The starting design is a nanobody (VHH) modelled against holo-[acyl-carrier-protein] synthase from Bacillota.

Target sequence: MIIGTGVDMIEIARIAAAAQNPRFRERVYTPRELAESGAAGHRLAGFFAAKEALLKAMGTGLSSFSWREMEIGHDALGAPRFAVNGKIQDFLAAKGVARIHLSISHSREYAIAQVVLEEGG

Starting design: QVQLVESGGGVVQPGRSLRLSCAASGFTDPVYSMGWYRQAPGKQRELVASIIIANGGTNYADSVKGRFTISRDNSKNTMYLQMNSLKPEDTAVYYCATTTLARGTFTFYWGQGTQVTVSS

In silico complex, binder last:
């Protein structure tokens, strides 16, 4: 059963500009995300959109959570997926979330991410 | 099939110790973390302790820091929770949990739980 969905679309140029600020980068992204993305604005925008989509699916906004509790990585086949910890993990566990599904896409100007929260059966 | 089997629960007096075990099997996707959650009657499920497999990083609920220790036996695919100085507020069903990283997903798996009761 689906118990939450979220989508976010964001301008790549906006995130690329914001990521010039080290305080923004370090607040929003994990060291692994920064190392794996390099300076690629479209990847950073995709990760930002993914985190926003997760927060929308949860229905809470950022609230008392930290951006870095949401980490986007890639599986062995290159597909993006979340690894969550901390208060985000605890909230999802308390809500009975069994799976977080993630998809990220981009055009030249925009990144979009979709999140689906699935309850265990 | 993924299976998580808890053991070691029981009834104990305040101040005593228990050790919970979780035998994990059947994973085909990389395991990201393992941990223990608990749920008391009328309350939400809450984190007790977790360990991230790749680096061994641990996280504990404030209410159990210094009293509980999570550990893992890599050779047996078994996770433990050592619970010392137990208090009545530790009374709950304790669930073993794992998370996995798969294609496009982050997945939680749960055991059936083991009861821990701390009472005089």
């Amino acid at each position: 059963m689906i118990i939450g969905t979220g989508v976010d679309m964001i301008e790549i140029a906006r995130i690329a500009a914001a990521a010039q600020n080290p305080r923004f980068r370090e607040r929003v992204y994990t060291p692994r995300e920064l190392a794996e993305s390099g300076a690629a604005g479209h990847r950073l925008a995709g990760f930002f959109a993914a985190k926003e989509a997760l927060l929308k699916a949860m229905g809470t906004g950022l609230s008392s959570f930290s951006w870095r509790e949401m980490e986007i990585g890639h599986d062995a086949l290159g597909a993006p997926r979340f690894a969550v910890n901390g208060k985000i993990q605890d909230f999802l566990a308390a809500k009975g979330v069994a799976r977080i599904h993630l998809s990220i896409s981009h055009s030249r100007e925009y990144a979009i991410a979709q999140v689906v929260l699935e309850e265990g059966g | 099939q993924v299976q998580l089997v808890e053991s070691g629960g029981g009834v104990v007096q305040p101040g005593r110790s228990l050790r919970l075990s979780c035998a994990a099997s059947g994973f085909t996707d990389p395991v990201y973390s393992m941990g223990w959650y608990r749920q008391a009657p009328g309350k939400q499920r809450e984190l007790v302790a977790s360990i991230i497999i790749a680096n061994g990083g641990t996280n504990y609920a404030d209410s159990v820091k210094g009293r509980f220790t999570i550990s893992r036996d890599n050779s047996k695919n078994t996770m433990y929770l050592q619970m010392n100085s137990l208090k009545p507020e530790d009374t709950a069903v304790y669930y073993c949990a794992t998370t996995t990283l798969a294609r496009g997903t982050f997945t939680f798996y749960w055991g059936q739980g083991t009861q821990v009761t701390v009472s005089s």

Residues are numbered sequentially along each chain, not by an antibody scheme. All structures and binding outcomes here are computational estimates, and none has been measured.

The binder's CDR3 lies along a target strand, where its G104, F106 and F108 form backbone hydrogen bonds with target L102, I100 and A98, respectively. Framework residues Y37, L47 and W110 meet a target helix at Q89, D90 and A93, while Y32 in CDR1 rests against target A83. Each step changes the binder and is compared with the current lead, initially this design.

## Step 1: F108S

F108S is predicted to weaken binding greatly. The phenylalanine lies against target Q89, L92 and A98, where helix meets strand. The serine variant cannot be placed reliably, probably because so small a side chain leaves that space empty.

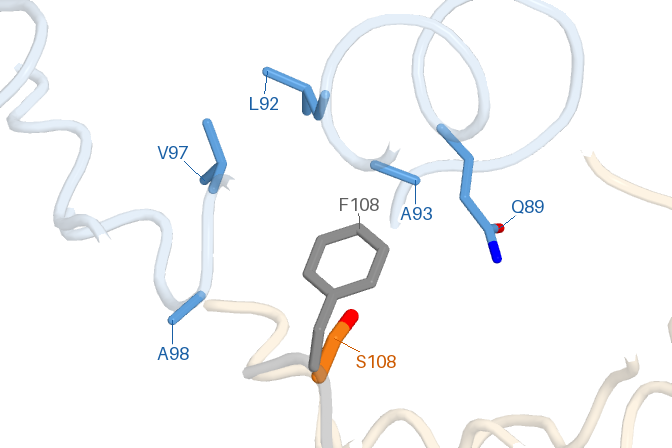
F108S laid onto the earlier design's pose near target Q89, L92 and A98, with the old side chain gray, the new one orange and target residues blue. Here and below, any dashes link polar atoms that lie close in one sampled model; the discussion ignores those that don't recur across predictions.

## Step 2: Y32T

With Y32T, the modelled interface deteriorates sharply. Tyrosine touches target A83, whereas threonine yields no dependable binding arrangement. Its short, branched side chain may be unable to reach the strand.

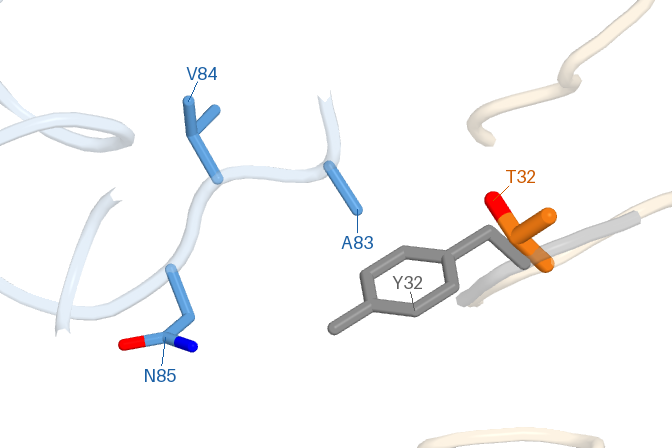
Y32T beside target A83, V84 and N85.

## Step 3: A54E

A54E is predicted to strengthen binding. This CDR2 alanine has no consistent partner, but glutamate forms a salt bridge with R32 on a target helix, the likely source of the gain. CDR3 also picks up hydrogen bonds to target P80 and H101, though binder L101 loses contact with target R81. A54E is carried forward.

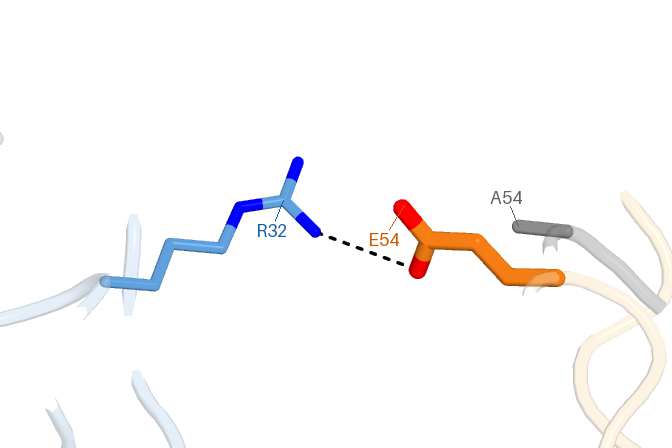
A54E with target R32.

## Step 4: Y32H + G104N

Predicted binding is much stronger with Y32H + G104N. Histidine keeps the hydrogen bond that tyrosine makes to target N85 in the current lead, and trades contact with target A83 for a bond to the V84 backbone. Asparagine preserves glycine's backbone pairing with target L102, loses that with P80, and bonds to both backbones through its side chain.

Both new residues appear to satisfy exposed backbone groups, though this step cannot divide the credit. Both are kept.

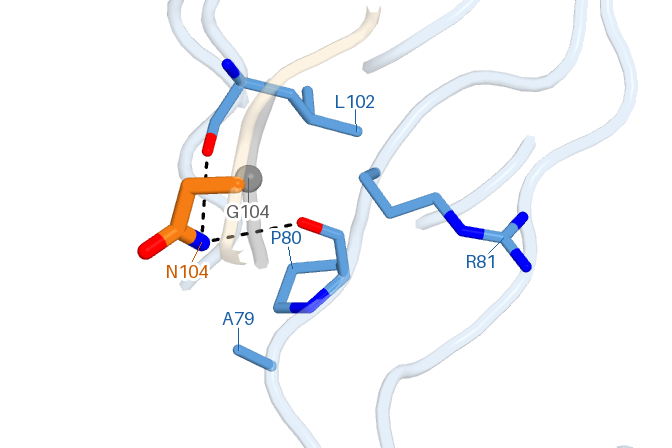
G104N among target A79, P80, R81 and L102.

## Step 5: F106Q

F106Q is predicted to be strongly deleterious. Phenylalanine sits in a hydrophobic patch formed by target F82, A83, V84 and I100. Glutamine reaches the same residues and even adds hydrogen bonds to the A83 and V84 backbone, but these apparently cannot make up for burying a polar amide in place of a ring.

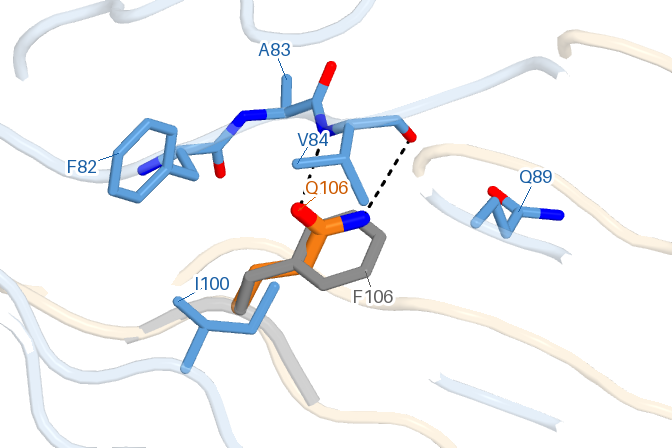
F106Q against target F82, A83, V84 and I100.

## Step 6: L101P

The modelled interface deteriorates with L101P. Leucine spans target R81 and A83, while proline reaches only R81, and binder T105 loses its hydrogen bond to target H101. Proline may also constrain CDR3 unfavorably.

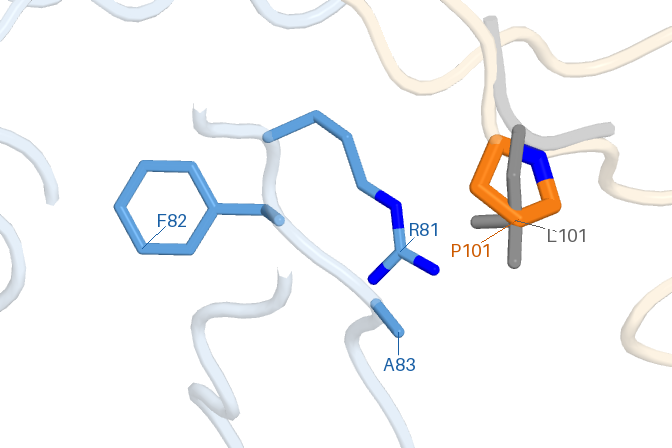
L101P beside target R81, F82 and A83.

## Step 7: T105W + F106V

Together, T105W + F106V are predicted to weaken binding severely. In the current lead, T105 contacts target R99 and H101, and F106 covers the hydrophobic patch. The variant has no trustworthy placement. Tryptophan could crowd the strand or valine could underfill the patch, but their effects are not separated.

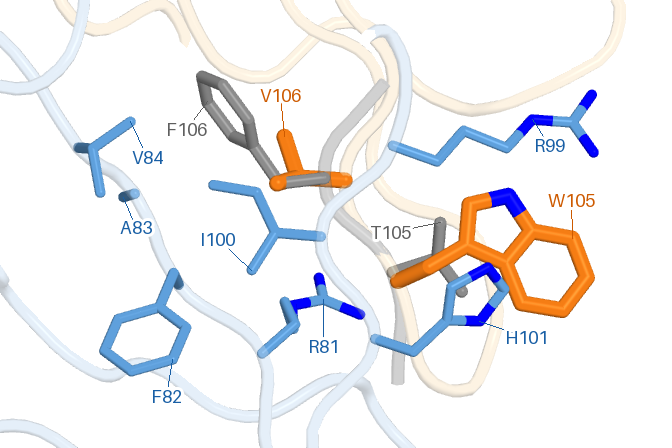
T105W + F106V near target F82, V84, R99, I100 and H101.

## Step 8: H32Y

Predicted binding is weaker with H32Y. Tyrosine regains contact with target A83 and still bonds to N85, but lacks histidine's bond to the target V84 backbone. This reversal shows that histidine contributes to step 4. The loss is smaller than that gain, suggesting that binder N104 helps too.

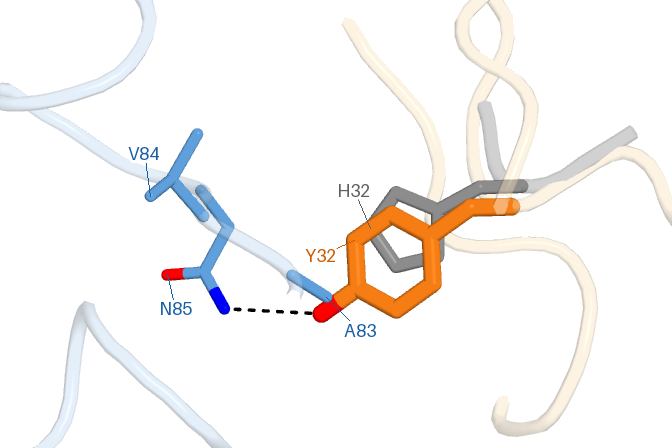
H32Y next to target A83, V84 and N85.

## Step 9: F108L

F108L makes predicted binding much weaker. The ring touches target Q89, L92, A93 and A98, whereas leucine keeps only the A93 contact and the backbone bond to A98. Hydrophobicity alone seems insufficient without phenylalanine's reach and broad face.

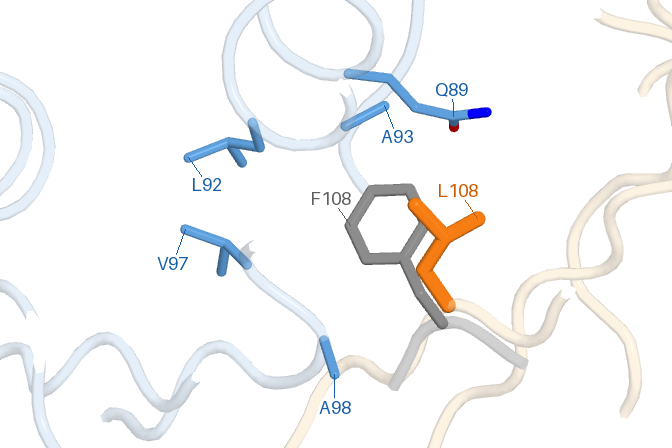
F108L among target Q89, L92, A93 and A98.

## Step 10: F106D

F106D is predicted to be highly deleterious. Replacing the ring that covers target F82, A83, V84 and I100 leaves no reliable model of the complex. Burying a negative charge in this nonpolar patch is probably costly.

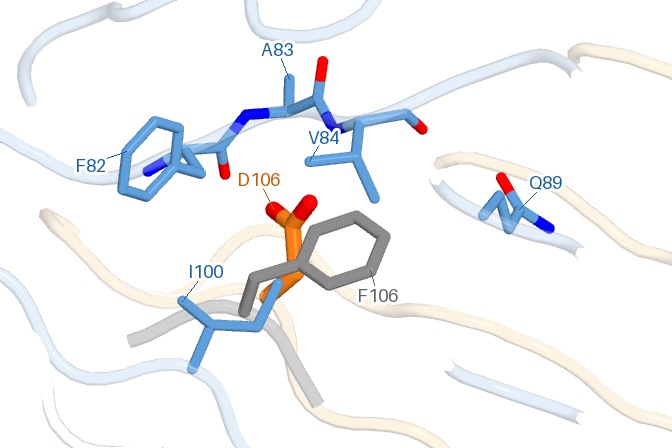
F106D laid onto the earlier design's pose near target F82, A83, V84 and I100.

## Step 11: E54L

E54L is predicted to weaken binding. The salt bridge to target R32 disappears and leucine finds no lasting contact in its place, supporting the idea that engaging this arginine is useful.

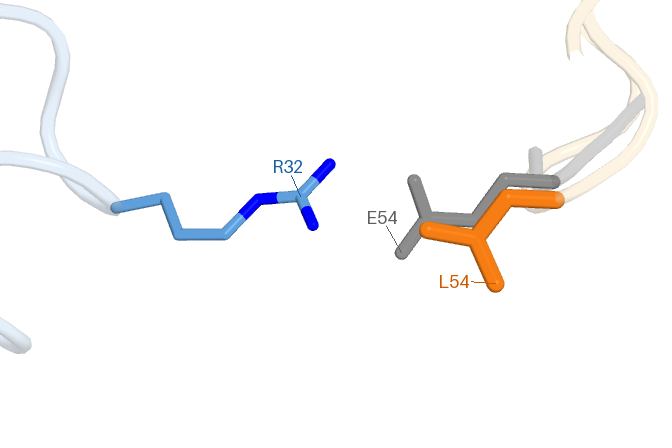
E54L with target R32.

## Step 12: A102G

The modelled interface improves with A102G. Both residues only graze target R81, so direct contacts do not explain the result. Nearby, binder T107 gains a hydrogen bond to target R99, and binder T105 exchanges its bond to target H101 for packing. Glycine's flexibility may let CDR3 settle more comfortably. The change joins the current lead.

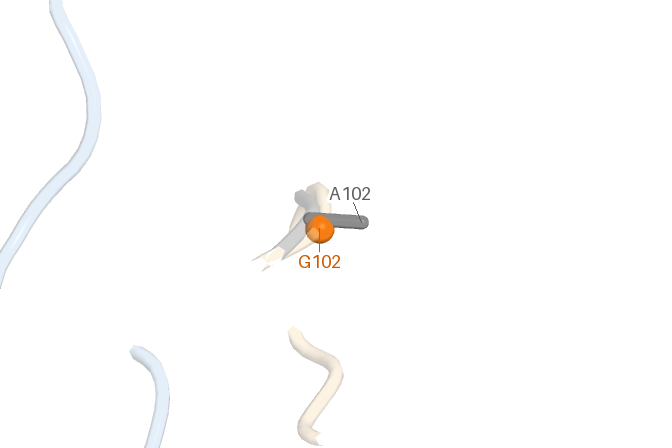
A102G, with no target residue close enough to be drawn.

## Step 13: L101F

L101F is predicted to be deleterious. Phenylalanine meets target R81 and A83 as leucine does, but binder F108 loses touch with target A93. The extra bulk may shift the loop, although the contacts offer no firm explanation.

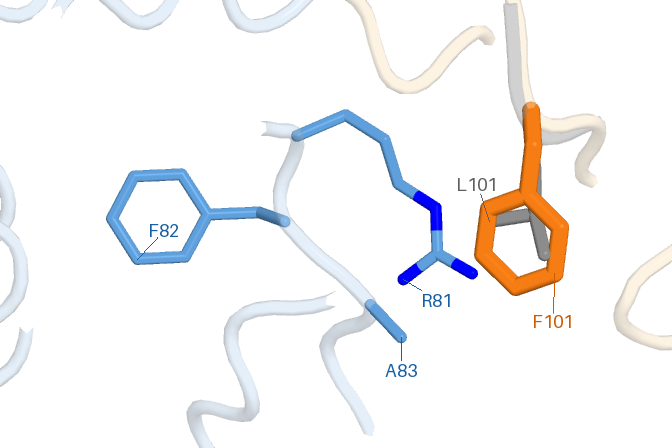
L101F beside target R81, F82 and A83.

## Step 14: R103H + F108H

With R103H + F108H, predicted binding is far weaker. Arginine's salt bridge to target D75 and contacts with L77 and A79 give way to a hydrogen bond to D75. Binder H108 stays against target Q89 and A98 but loses L92 and A93, and hydrogen bonds to target V84 and R99 vanish elsewhere. Either the lost charge or the smaller, more polar ring could be responsible.

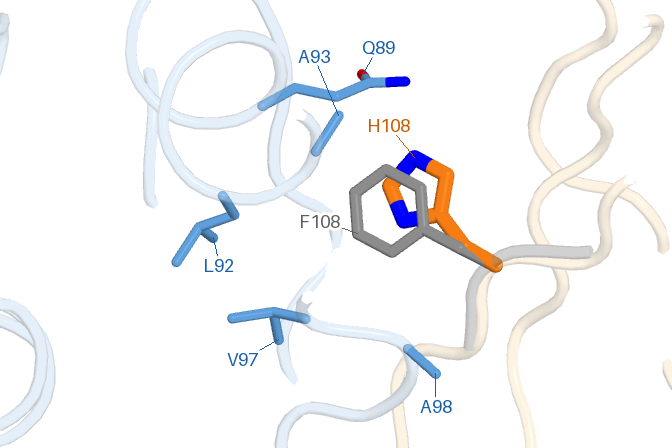
F108H among target Q89, L92, A93 and A98.

## Step 15: F106R + F108L

The modelled interface deteriorates greatly with F106R + F108L. Both positions keep their backbone bonds, but arginine loses target A83 and V84, and leucine loses target Q89 and L92. Strand pairing seems unable to compensate for poorer packing. Since F108L is very damaging alone, arginine's share is unclear.

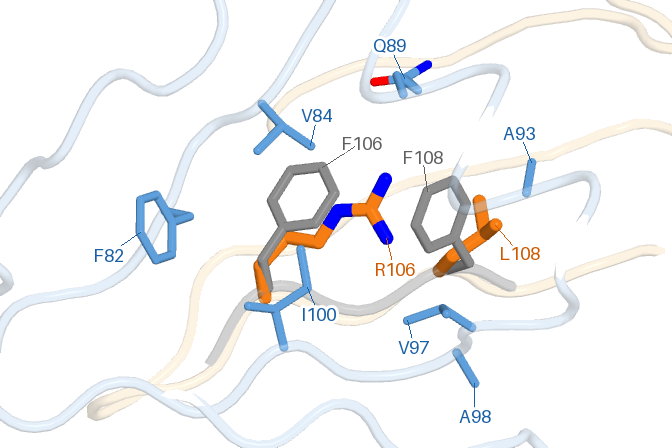
F106R + F108L near target F82, V84, Q89, A93, A98 and I100.

## Step 16: T99S + G102I

T99S + G102I is predicted to weaken binding substantially. Binder T99 and G102 merely brush target Q89 and R81, respectively, yet the variant cannot be positioned with confidence. An altered CDR3 shape is plausible, but neither change is tested alone.

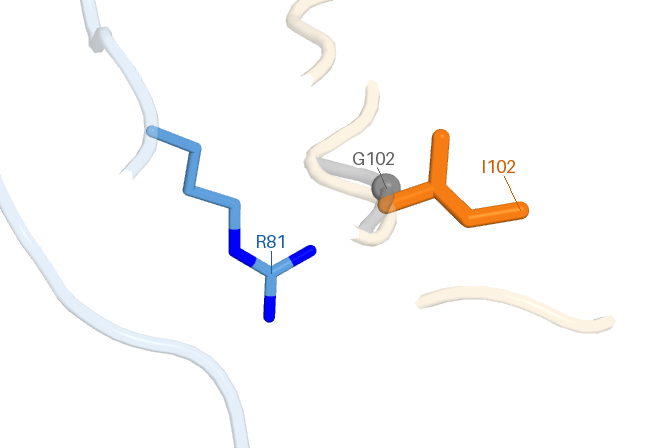
G102I near target R81.

## Step 17: E54Y

E54Y is predicted to be roughly neutral. Tyrosine lies against target R32 in place of the salt bridge. Aromatic rings can interact favorably with arginine, which may explain why tyrosine substitutes where leucine does not. The current lead keeps E54.

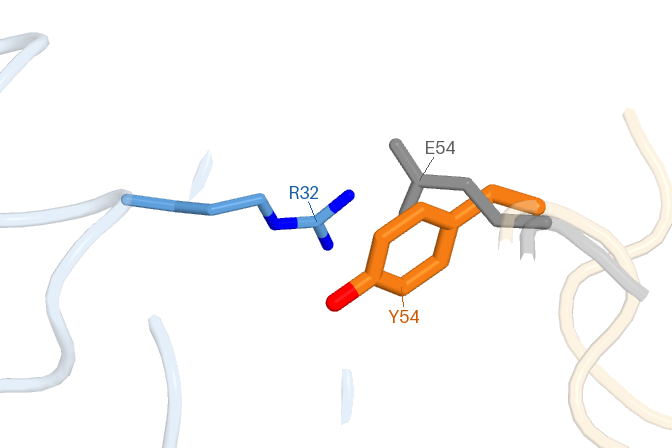
E54Y with target R32.

## Step 18: S33K

Predicted binding is much weaker with S33K. Serine scarcely reaches target Q89, while lysine forms hydrogen bonds with both Q89 and N85. However, binder H32 loses its bonds to target V84 and N85, suggesting that lysine displaces a more valuable neighbor.

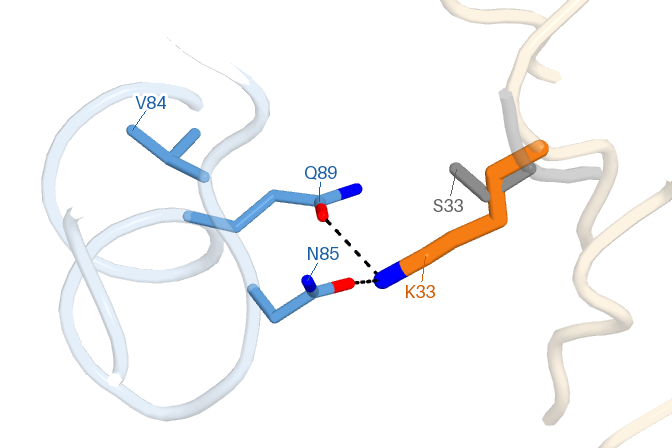
S33K beside target V84, N85 and Q89.

## The final design and what the target favors

The best design comes from step 12 and carries Y32H + A54E + A102G + G104N. Its interface is modelled with confidence, and its predicted binding is much stronger than that of the starting design.

Final design: QVQLVESGGGVVQPGRSLRLSCAASGFTDPVHSMGWYRQAPGKQRELVASIIIENGGTNYADSVKGRFTISRDNSKNTMYLQMNSLKPEDTAVYYCATTTLGRNTFTFYWGQGTQVTVSS

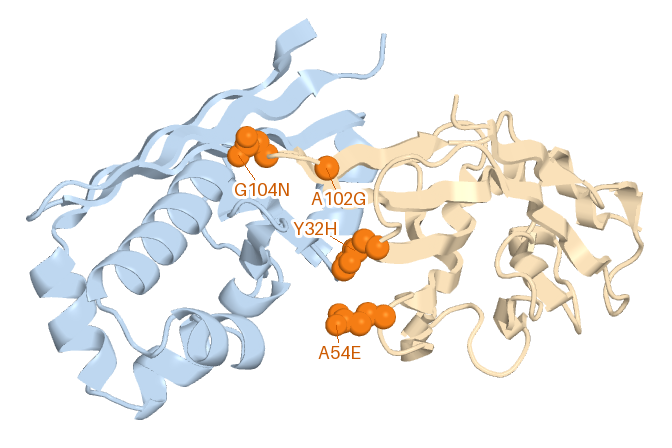
The final complex, with the target pale blue, the binder pale orange and side chains that differ from the start as orange spheres.

The predictions favor a CDR3 that pairs with the target strand from A98 to L102 and presents two phenylalanines: binder F106 on the hydrophobic patch and F108 between helix and strand. Around them, they favor polar side chains that reach the target backbone, as binder H32 and N104 do, and glutamate or tyrosine at binder position 54 to engage target R32. Within CDR3, leucine is preferred at 101 and glycine at 102, while R103 supplies a salt bridge to target D75 whose value is not tested alone.

The predictions disfavor smaller or polar replacements at binder positions 106 and 108, threonine at 32, proline or phenylalanine at 101, and lysine at 33. Extra hydrogen bonds are not expected to help when they cost hydrophobic burial or displace well-placed existing bonds.